# Mutating a minibinder against bacterial thioredoxin

Target, bacterial thioredoxin: MASEHVVNVTAETFAQEVLQSDVPIIVDFWAEWCGPCKAIAPFYEQLAANYGGKVKVAKVNVDHAQNIAAKYGIQAIPTFIAFKGGQPVNQLRGASKGELEKLFANAAA

Starting binder: DLSYDDLEDDDVVLAIYVIYPNGKPPKPKFFRYKVDDEEGKKKYEEEEQKFFDEYKEELKEQQ

Backbone model:
Amino acid sequence: MASEHVVNVTAETFAQEVLQSDVPIIVDFWAEWCGPCKAIAPFYEQLAANYGGKVKVAKVNVDHAQNIAAKYGIQAIPTFIAFKGGQPVNQLRGASKGELEKLFANAAA
Amino acid sequence: DLSYDDLEDDDVVLAIYVIYPNGKPPKPKFFRYKVDDEEGKKKYEEEEQKFFDEYKEELKEQQ
């Protein structure tokens, strides 16, 4: 579920959108069958809007980008990874509103 | 389905799953625990280990 603040990233666009991003980017690894992923999604959208211009925000469907999920060792969803300079610099496993807000704040700092 | 309004600030809610290279993946398993609940987190970690141990056995059967 993409919005004006959250970019849907595929296996084909991951390098361009995430690895080659010149600003910090947070990536939500999710799946359609994942209740917790869908439960946190409105809050993720709200944070994306609040940090617009400071942090780029994306989501990757693990069922449609299995090689990407495997590369980053995704075994639990949602998992949120902050990237800077093409490198993961911070990670949150699980839907936790408080920790997700900290992830955004840290990425924007 | 868990709704946004049901998700509390100190909840940790997640699904564990496997990428299954040759077919349909096993059913994911769902967990909820509190951020500062060490016992709940430890129980989750034990169940996670069991889940992935079962996956390893299924993968051997496919070889």

All structures and binding outcomes described here were computed, and none was measured.

## Trial 1: Ala15Phe and Phe52Leu

The starting binder served as the template, the best design so far. Its Ala15, in the first strand, lay against the target's Trp33 and made a backbone hydrogen bond with Ile77. Its helical Phe52 rested on the target's Gln75.

Judged against the template, the Ala15Phe/Phe52Leu variant's predicted hold on the target was looser. Phe15 kept alanine's contacts and added the target's Cys34 and Pro36, while Leu52 still met Gln75. However, the binder's Ile16, Tyr17 and Phe30 lost their packing on Ala76, Gln75 and Trp33, respectively. The large ring may have crowded its neighbours off the target, although Phe52Leu could also have contributed.

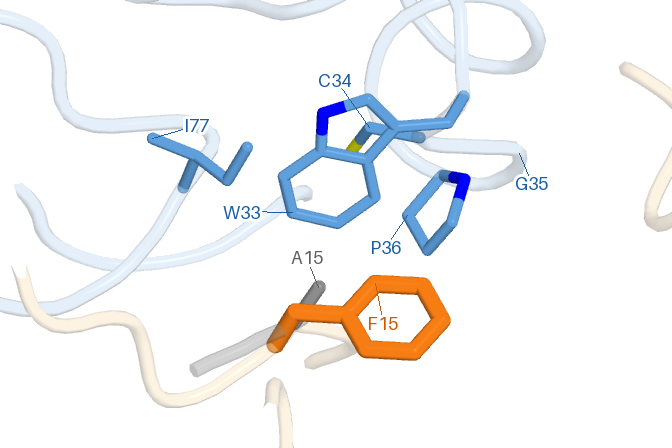
Ala15Phe beside the target's Trp33, Cys34, Pro36 and Ile77, with the old side chain gray, the new one orange and target residues blue. Dashes in these pictures mark polar contacts in a single prediction; the text counts only contacts that most of the models share.

## Trial 2: Ile19Tyr

The binder's Ile19, in the loop after the first strand, leaned on the target's Gln66.

Ile19Tyr left the design a stronger binder in the prediction, and it became the template. Tyr19 packed against the target's Asp63 and Gln66 and hydrogen-bonded to Asp63 and the backbone of Val62. Nearby, the binder's Tyr17 gained contact with the target's Ala76. Tyrosine probably suited this polar patch because it offered both a flat packing surface and a hydroxyl that isoleucine lacks.

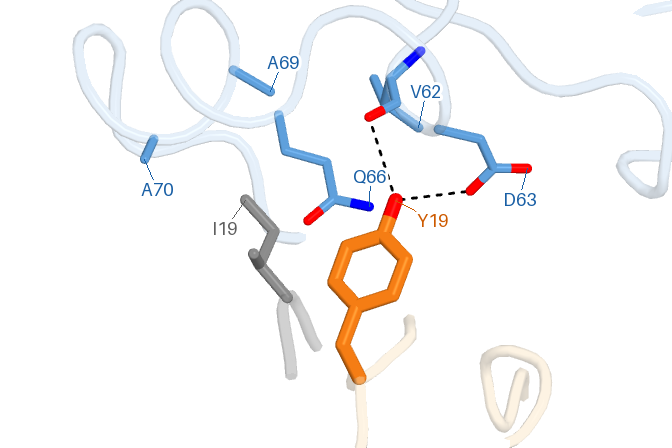
Ile19Tyr with the target's Val62, Asp63 and Gln66.

## Trial 3: Ala15Val, Tyr17Phe and Phe52Lys

In the template, Ala15 held the target's Ile77 through the backbone, and Phe52 only grazed Gln75. The binder's Tyr17, in the first strand, lay among the target's Trp33, Val62, Gln75, Ala76 and Ile77.

Against the template, these mutations likely lost on binding. Val15 added packing on the target's Trp33 and Pro36, Phe17 kept tyrosine's partners and made a backbone hydrogen bond with Gln75, and Lys52 also hydrogen-bonded to Gln75. The binder's Leu2, Leu7 and Leu14 gained contacts, while Tyr4 left the target's Ala39. These mostly favorable-looking changes did not explain the loss.

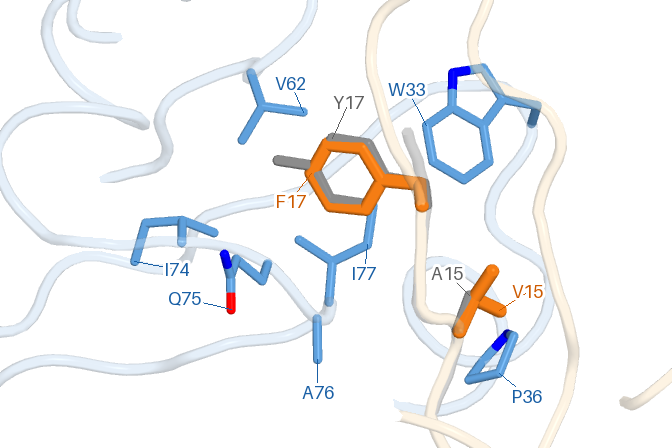
Tyr17Phe and Ala15Val with the target's Trp33, Pro36, Val62 and Ile74 through Ile77.

## Trial 4: Ser3Thr and Tyr17Phe

Ser3, in the binder's N-terminal loop, brushed the target's Ala39. Tyr17 occupied the largely nonpolar site formed by the target's Trp33, Val62 and Gln75 through Ile77.

The variant's computed hold was neither firmer nor looser than the template's, which was retained. Thr3 stayed marginal, and the binder's Tyr4 lost contact with Ala39. Phe17 filled the same site, reached the target's Ile74 and paired with the Gln75 backbone, suggesting that the ring mattered more than its hydroxyl.

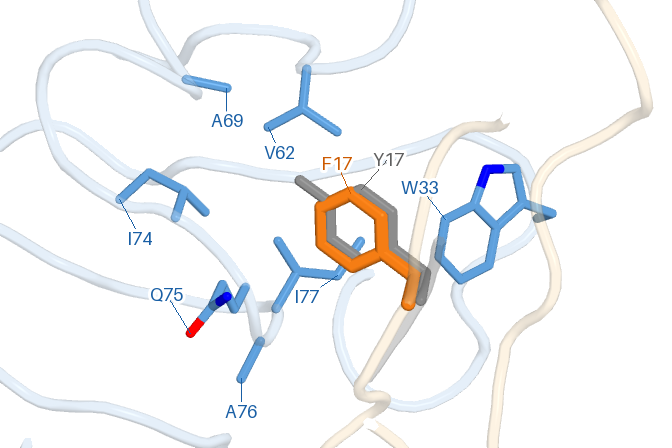
Tyr17Phe among the target's Trp33, Val62 and Ile74 through Ile77.

## Trial 5: Tyr19Leu and Glu48Asp

The binder's Tyr19 hydrogen-bonded to the target's Val62 and Asp63 and packed on Asp63 and Gln66. Glu48, on the binder's helix, formed a salt bridge with the target's Arg93.

Tyr19Leu with Glu48Asp left the design a much weaker binder by prediction. Leu19 touched only Gln66, the shorter Asp48 found no steady partner, and the binder's Tyr17 lost the target's Ala76. Given trial 2, removing tyrosine's hydrogen bonds was a likely cause, although this pair could not separate that from the broken salt bridge.

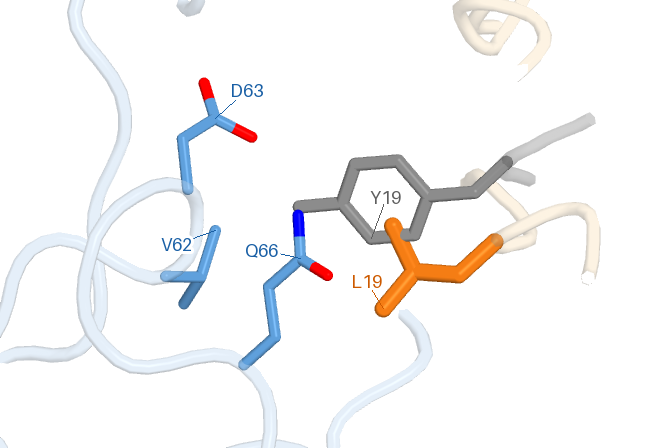
Tyr19Leu next to the target's Val62, Asp63 and Gln66.

## Trial 6: Asp9Gln and Tyr17Phe

The binder's Asp9, a loop residue, shared a backbone hydrogen bond with the target's Gly98. Tyr17 sat between the target's Trp33, Val62 and Gln75 through Ile77.

Against the template, the pair likely tied on binding and was not kept. Gln9 preserved the backbone bond and added a hydrogen bond to the target's Glu101. Phe17 kept its packing and bonded to the Gln75 backbone. The Glu101 bond may have been worth little because water competes well for polar groups at a protein's surface.

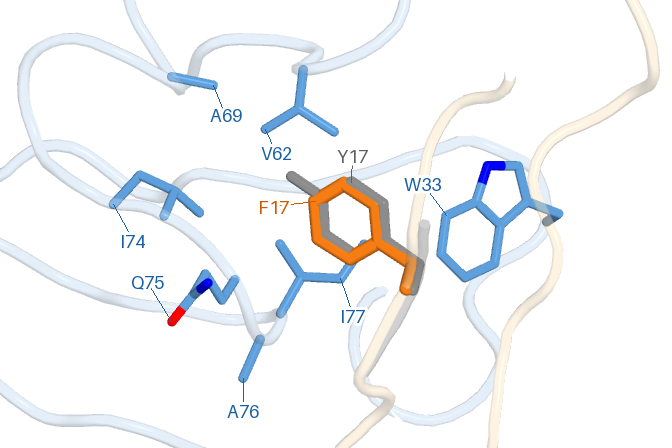
Tyr17Phe with the target's Trp33, Val62, Gln75, Ala76 and Ile77.

## Trial 7: Ser3Thr, Ala15Val and Val35Lys

The binder's Ser3 skimmed the target's Ala39, and Ala15 was tied to Ile77 by its backbone. Val35, in a binder loop, made only glancing contact with the target's Ser96 and Glu99.

Judged against the template, this variant's modelled hold was firmer, and all three mutations were carried forward. Val15 packed on the target's Trp33 and Pro36, while Thr3 and Lys35 only brushed Ala39 and Glu99, respectively. The binder's Leu2 gained Pro36, and Leu7 replaced Tyr4 on Ala39.

Valine, which favors strands, may have filled space that alanine left empty, and lysine may have felt the attraction of Glu99. Yet Val15 had made the same contacts in the losing variant of trial 3, so it could not take the credit alone.

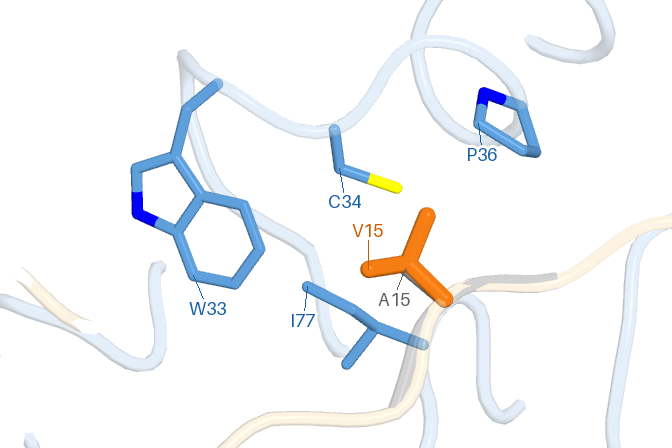
Ala15Val against the target's Trp33, Cys34, Pro36 and Ile77.

## Trial 8: Tyr4Asn, Leu7Glu and Tyr17Ile

In the new template's N-terminal loop, Tyr4 packed on the target's Pro42, Phe43 and Lys97. Leu7 packed on Ala39, Ile40 and Lys97, also bonding to Lys97 through its backbone. The binder's Tyr17 filled its usual site and hydrogen-bonded to the target's backbone at Ile74 and Gln75.

These mutations left the design a far weaker binder in the computation. No reliable bound arrangement emerged, so new contacts could not be read. Putting polar groups against a nonpolar surface while removing the ring at position 17 probably stripped too much packing, but each mutation's share was unknown.

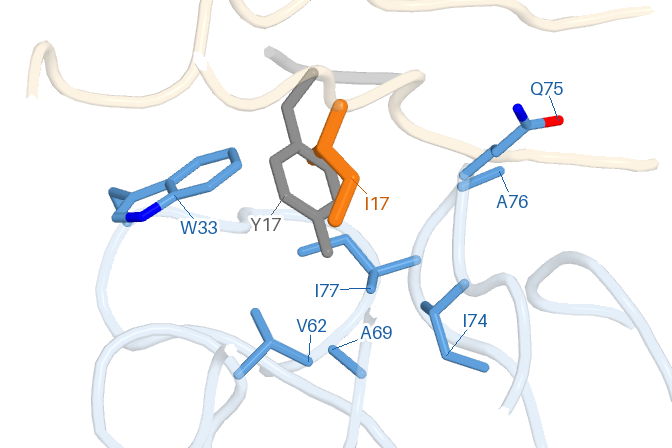
Tyr17Ile with the target's Trp33, Val62 and Ile74 through Ile77.

## Trial 9: Pro28Ala and Phe52Tyr

Pro28, in the binder's second strand, packed against the target's Trp33, and Phe52 lay on the target's Gln75.

Against the template, the pair likely won on binding and took its place. Ala28 scarcely reached Trp33, and Tyr52 only grazed Gln75 and Arg93. The binder's Lys35 gained a salt bridge with the target's Glu99, while Tyr17 and Tyr19 lost hydrogen bonds to the backbones of Ile74 and Asp63. The mutated residues' own contacts did not account for the gain. Replacing proline may have relaxed the strand, or the salt bridge may have helped.

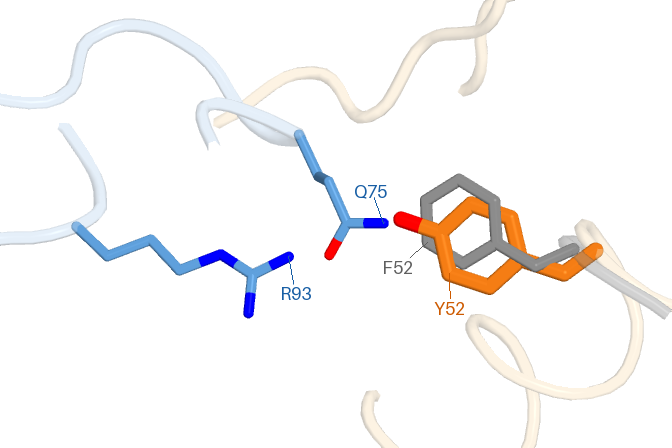
Phe52Tyr near the target's Gln75 and Arg93.

## Trial 10: Tyr17Phe and Tyr52Lys

The binder's Tyr17 packed on the target's Trp33, Val62 and Gln75 through Ile77, with a backbone bond to Gln75. Tyr52 lightly touched Gln75 and Arg93.

The variant's predicted hold was neither firmer nor looser, so the template stood. Phe17 retained those contacts and added the target's Ile74, while Lys52 just brushed Gln75. Position 52 appeared peripheral here, making lysine there an incomplete explanation for trial 3.

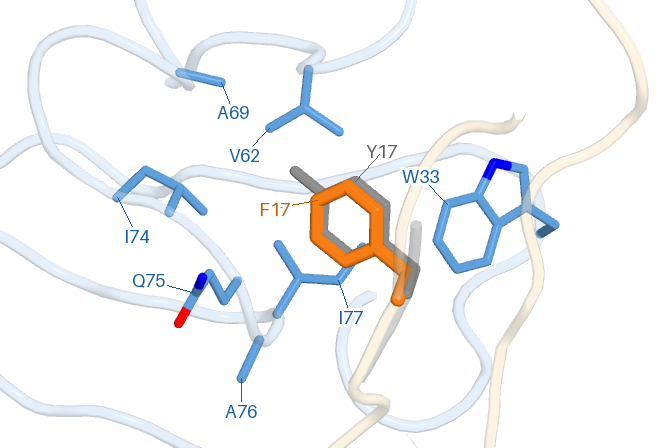
Tyr17Phe beside the target's Trp33, Val62 and Ile74 through Ile77.

## Trial 11: Tyr17Phe

This mutation removed only the hydroxyl of the binder's Tyr17, which lay against the target's Trp33, Val62 and Gln75 through Ile77.

Tyr17Phe left the design an equally good binder by prediction and was not adopted. Phe17 kept the packing and backbone bond and reached the target's Ile74, and the binder's Tyr19 regained its bond to the Asp63 backbone. Tested alone, the hydroxyl appeared dispensable, probably because the ring and backbone did the work.

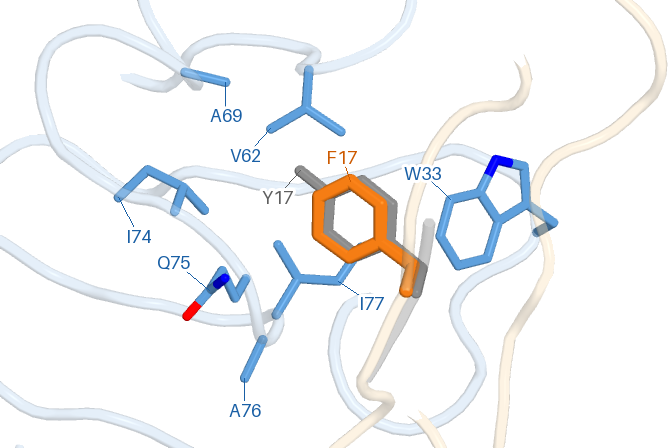
Tyr17Phe in the site lined by the target's Trp33, Val62, Ile74 and Ile77.

## Trial 12: Asp9Gln and Tyr17Phe

In this template, Asp9 merely skirted the target's Lys97 and Gly98. The binder's Tyr17 remained in its site beside the target's Trp33 and Val62.

Against the template, the pair likely tied on binding. Gln9 stayed just as marginal, without the Glu101 bond of trial 6, and Phe17 again added the target's Ile74. Position 9 seemed too loosely engaged for its charge to matter.

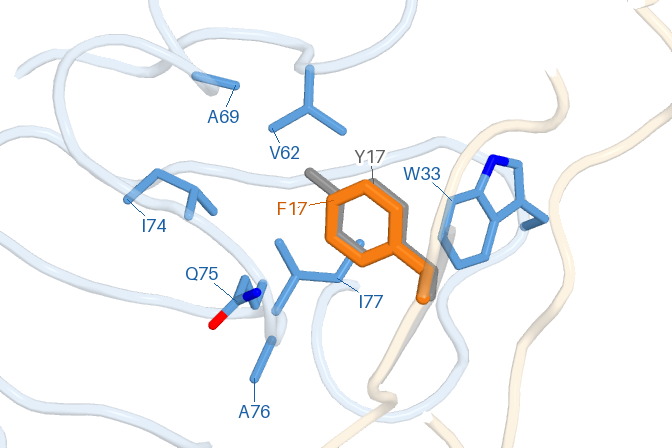
Tyr17Phe with the target's Trp33, Val62, Ala69 and Ile74 through Ile77.

## Trial 13: Tyr17Phe and Glu48Lys

The binder's Glu48 formed a salt bridge with the target's Arg93, and Tyr17 packed between Trp33, Val62 and Gln75 through Ile77.

Judged against the template, the variant's computed hold was neither firmer nor looser. Lys48 had no lasting target contact. Phe17 added the target's Ile74, the binder's Leu14 gained Ala76, and Tyr19 bonded to the Asp63 backbone. Since Tyr17Phe alone had tied, the salt bridge appeared expendable, perhaps because a long lysine could turn away into water. This pointed to Tyr19Leu as the likelier cause of the loss in trial 5.

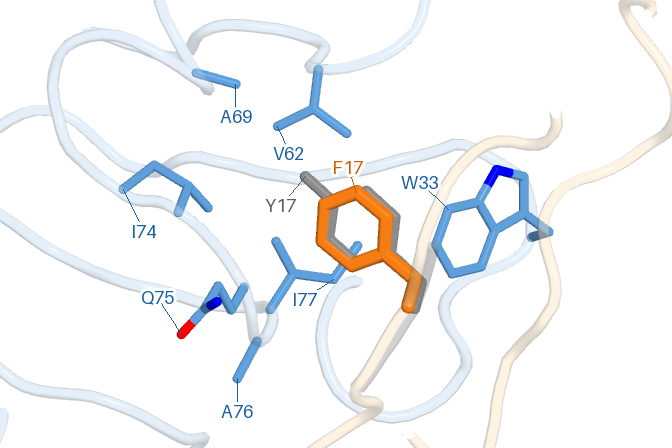
Tyr17Phe surrounded by the target's Trp33, Val62 and Ile74 through Ile77.

## Trial 14: Asp9Gln, Tyr17Phe and Glu48Lys

In the template, Asp9 brushed the target's Lys97 and Gly98, Tyr17 filled the site beside Trp33, and Glu48 paired with Arg93.

Together, the mutations left the design an equally good binder in the model, and none was kept. Gln9 grazed the target's Ser96 through Gly98, Phe17 reproduced tyrosine's contacts, and Lys48 gave up the salt bridge. Neither acidic side chain seemed necessary.

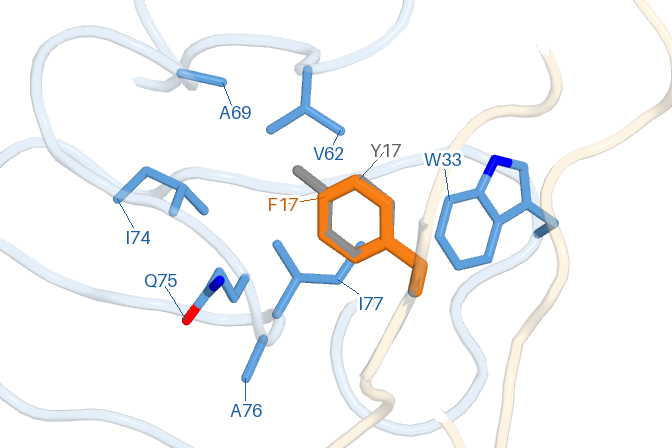
Tyr17Phe near the target's Trp33, Val62, Gln75, Ala76 and Ile77.

## Trial 15: Leu7Lys and Lys35Gln

The binder's Leu7 packed on the target's Ala39, Ile40 and Lys97, with a backbone bond to Lys97. The binder's Lys35 packed against the target's Glu99 and formed a salt bridge with it, though close to the like-charged Lys102.

Against the template, the pair likely lost on binding by a wide margin. Lys7 had no steady contact, and Gln35 only skimmed Ser96 and Glu99. The binder's Leu2 came off the target's Pro36 and Ala39, and Tyr4 came off Phe43, although Val15 gained Cys34 and Ala28 gained Trp33. A charge at position 7 probably unseated the loop from its nonpolar patch, consistent with trial 8. The lost salt bridge may have added to the cost.

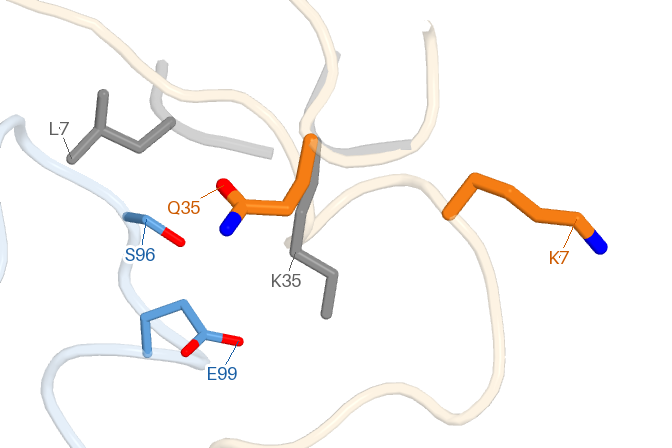
Leu7Lys and Lys35Gln, with the old binder laid onto the new pose and the target's Ser96 and Glu99 drawn.

## Trial 16: Asp9Gln, Tyr17Phe and Lys24Gly

Lys24, in a binder loop, had no regular partner on the target. Asp9 lightly touched the target's Lys97 and Gly98, and Tyr17 sat beside Trp33 and Val62.

The variant's predicted hold was neither firmer nor looser than the template's. Gly24 also stayed clear of the target, Gln9 remained marginal, Phe17 added Ile74, and Tyr19 bonded to the Asp63 backbone. Removing a side chain outside the interface apparently cost nothing.

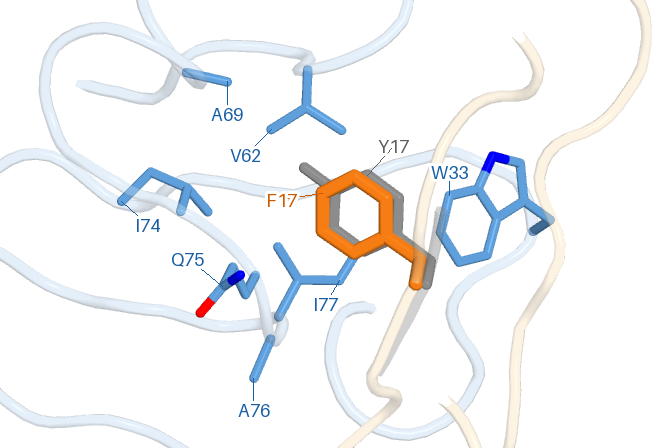
Tyr17Phe alongside the target's Trp33, Val62 and Ile74 through Ile77.

## Trial 17: Asp9Gln, Tyr17Phe and Tyr52Lys

The binder's Asp9 grazed the target's Lys97 and Gly98, Tyr52 grazed Gln75 and Arg93, and Tyr17 packed in the site beside Trp33.

These mutations left the design an equally good binder by computation, and the template stayed. Gln9 and Lys52 made only light contact, Phe17 reached the target's Ile74, and Tyr19 again bonded to the Asp63 backbone. The tie probably reflected a preserved ring combined with changes at the rim.

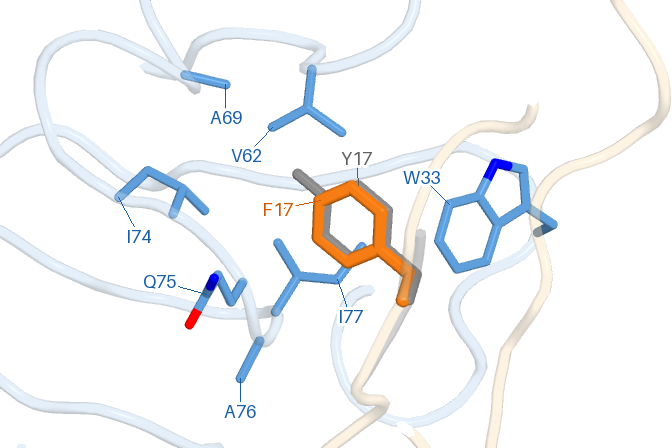
Tyr17Phe amid the target's Trp33, Val62, Ile74 and Ile77.

## Trial 18: Val13Trp and Val15His

Both valines lay in the binder's first strand and packed on the target's Pro36, with Val15 also touching Trp33. Their backbones hydrogen-bonded to the target's Ala95 and Ile77, respectively.

Against the template, the pair likely lost on binding and was dropped. The backbone bonds survived, Trp13 added the target's Ala39, and His15 added Cys34. The binder's Leu2 gained the target's Gly35, and Tyr17 and Tyr19 gained hydrogen bonds, but Leu2 and Leu7 both lost Ala39. Tryptophan may have displaced those leucines, and histidine may have been too bulky or polar for its site. Neither was tested alone.

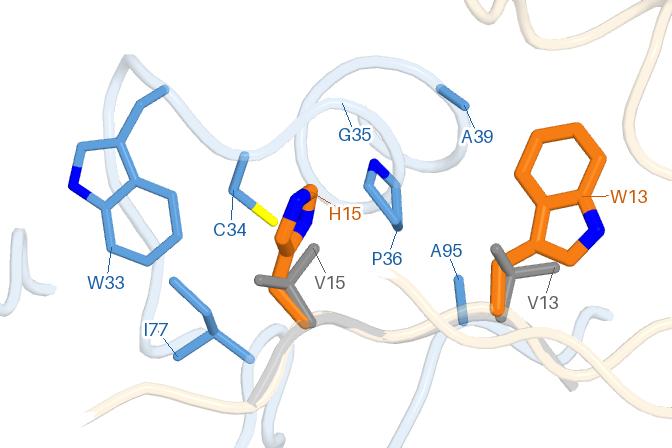
Val15His and Val13Trp with the target's Trp33, Cys34, Pro36, Ala39, Ile77 and Ala95.

## The best design and what the target favors

The best design came from trial 9 and carried Ser3Thr, Ala15Val, Ile19Tyr, Pro28Ala, Val35Lys and Phe52Tyr. It was predicted to bind far better than the starting binder, with a confidently modelled interface.

Final binder: DLTYDDLEDDDVVLVIYVYYPNGKPPKAKFFRYKKDDEEGKKKYEEEEQKFYDEYKEELKEQQ

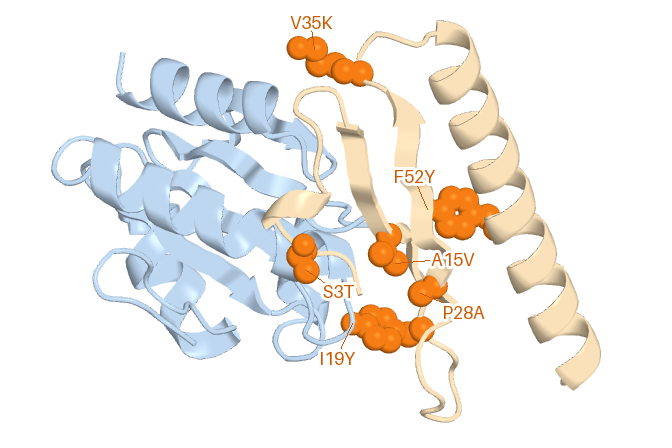
The whole final complex, with the target pale blue, the binder pale orange and side chains that differ from the start as orange spheres.

The predictions favored a binder strand whose backbone, at positions 13, 15 and 17, hydrogen-bonded to the target's Ala95, Ile77 and Gln75. Compact nonpolar side chains suited positions 13 and 15, over the target's Pro36 and Trp33. Position 17 took tyrosine or phenylalanine equally well. Tyrosine at position 19, bonding to the target's Val62 and Asp63, was the only improvement isolated to a single mutation.

The binder's Leu2, Tyr4 and Leu7 supplied hydrophobic packing across the target's Pro36, Ala39, Ile40, Phe43 and Lys97. Lysine at binder position 35 complemented the target's Glu99, though its own value was not isolated. Positions 3, 9, 24, 48 and 52 tolerated change in at least some combinations.

The predictions argued against large rings at positions 13 and 15, charges at position 7, and aliphatic replacements for the aromatic residues at 17 and 19, though these warnings came mainly from combined mutations. They favored new contacts that left the neighbouring packing in place.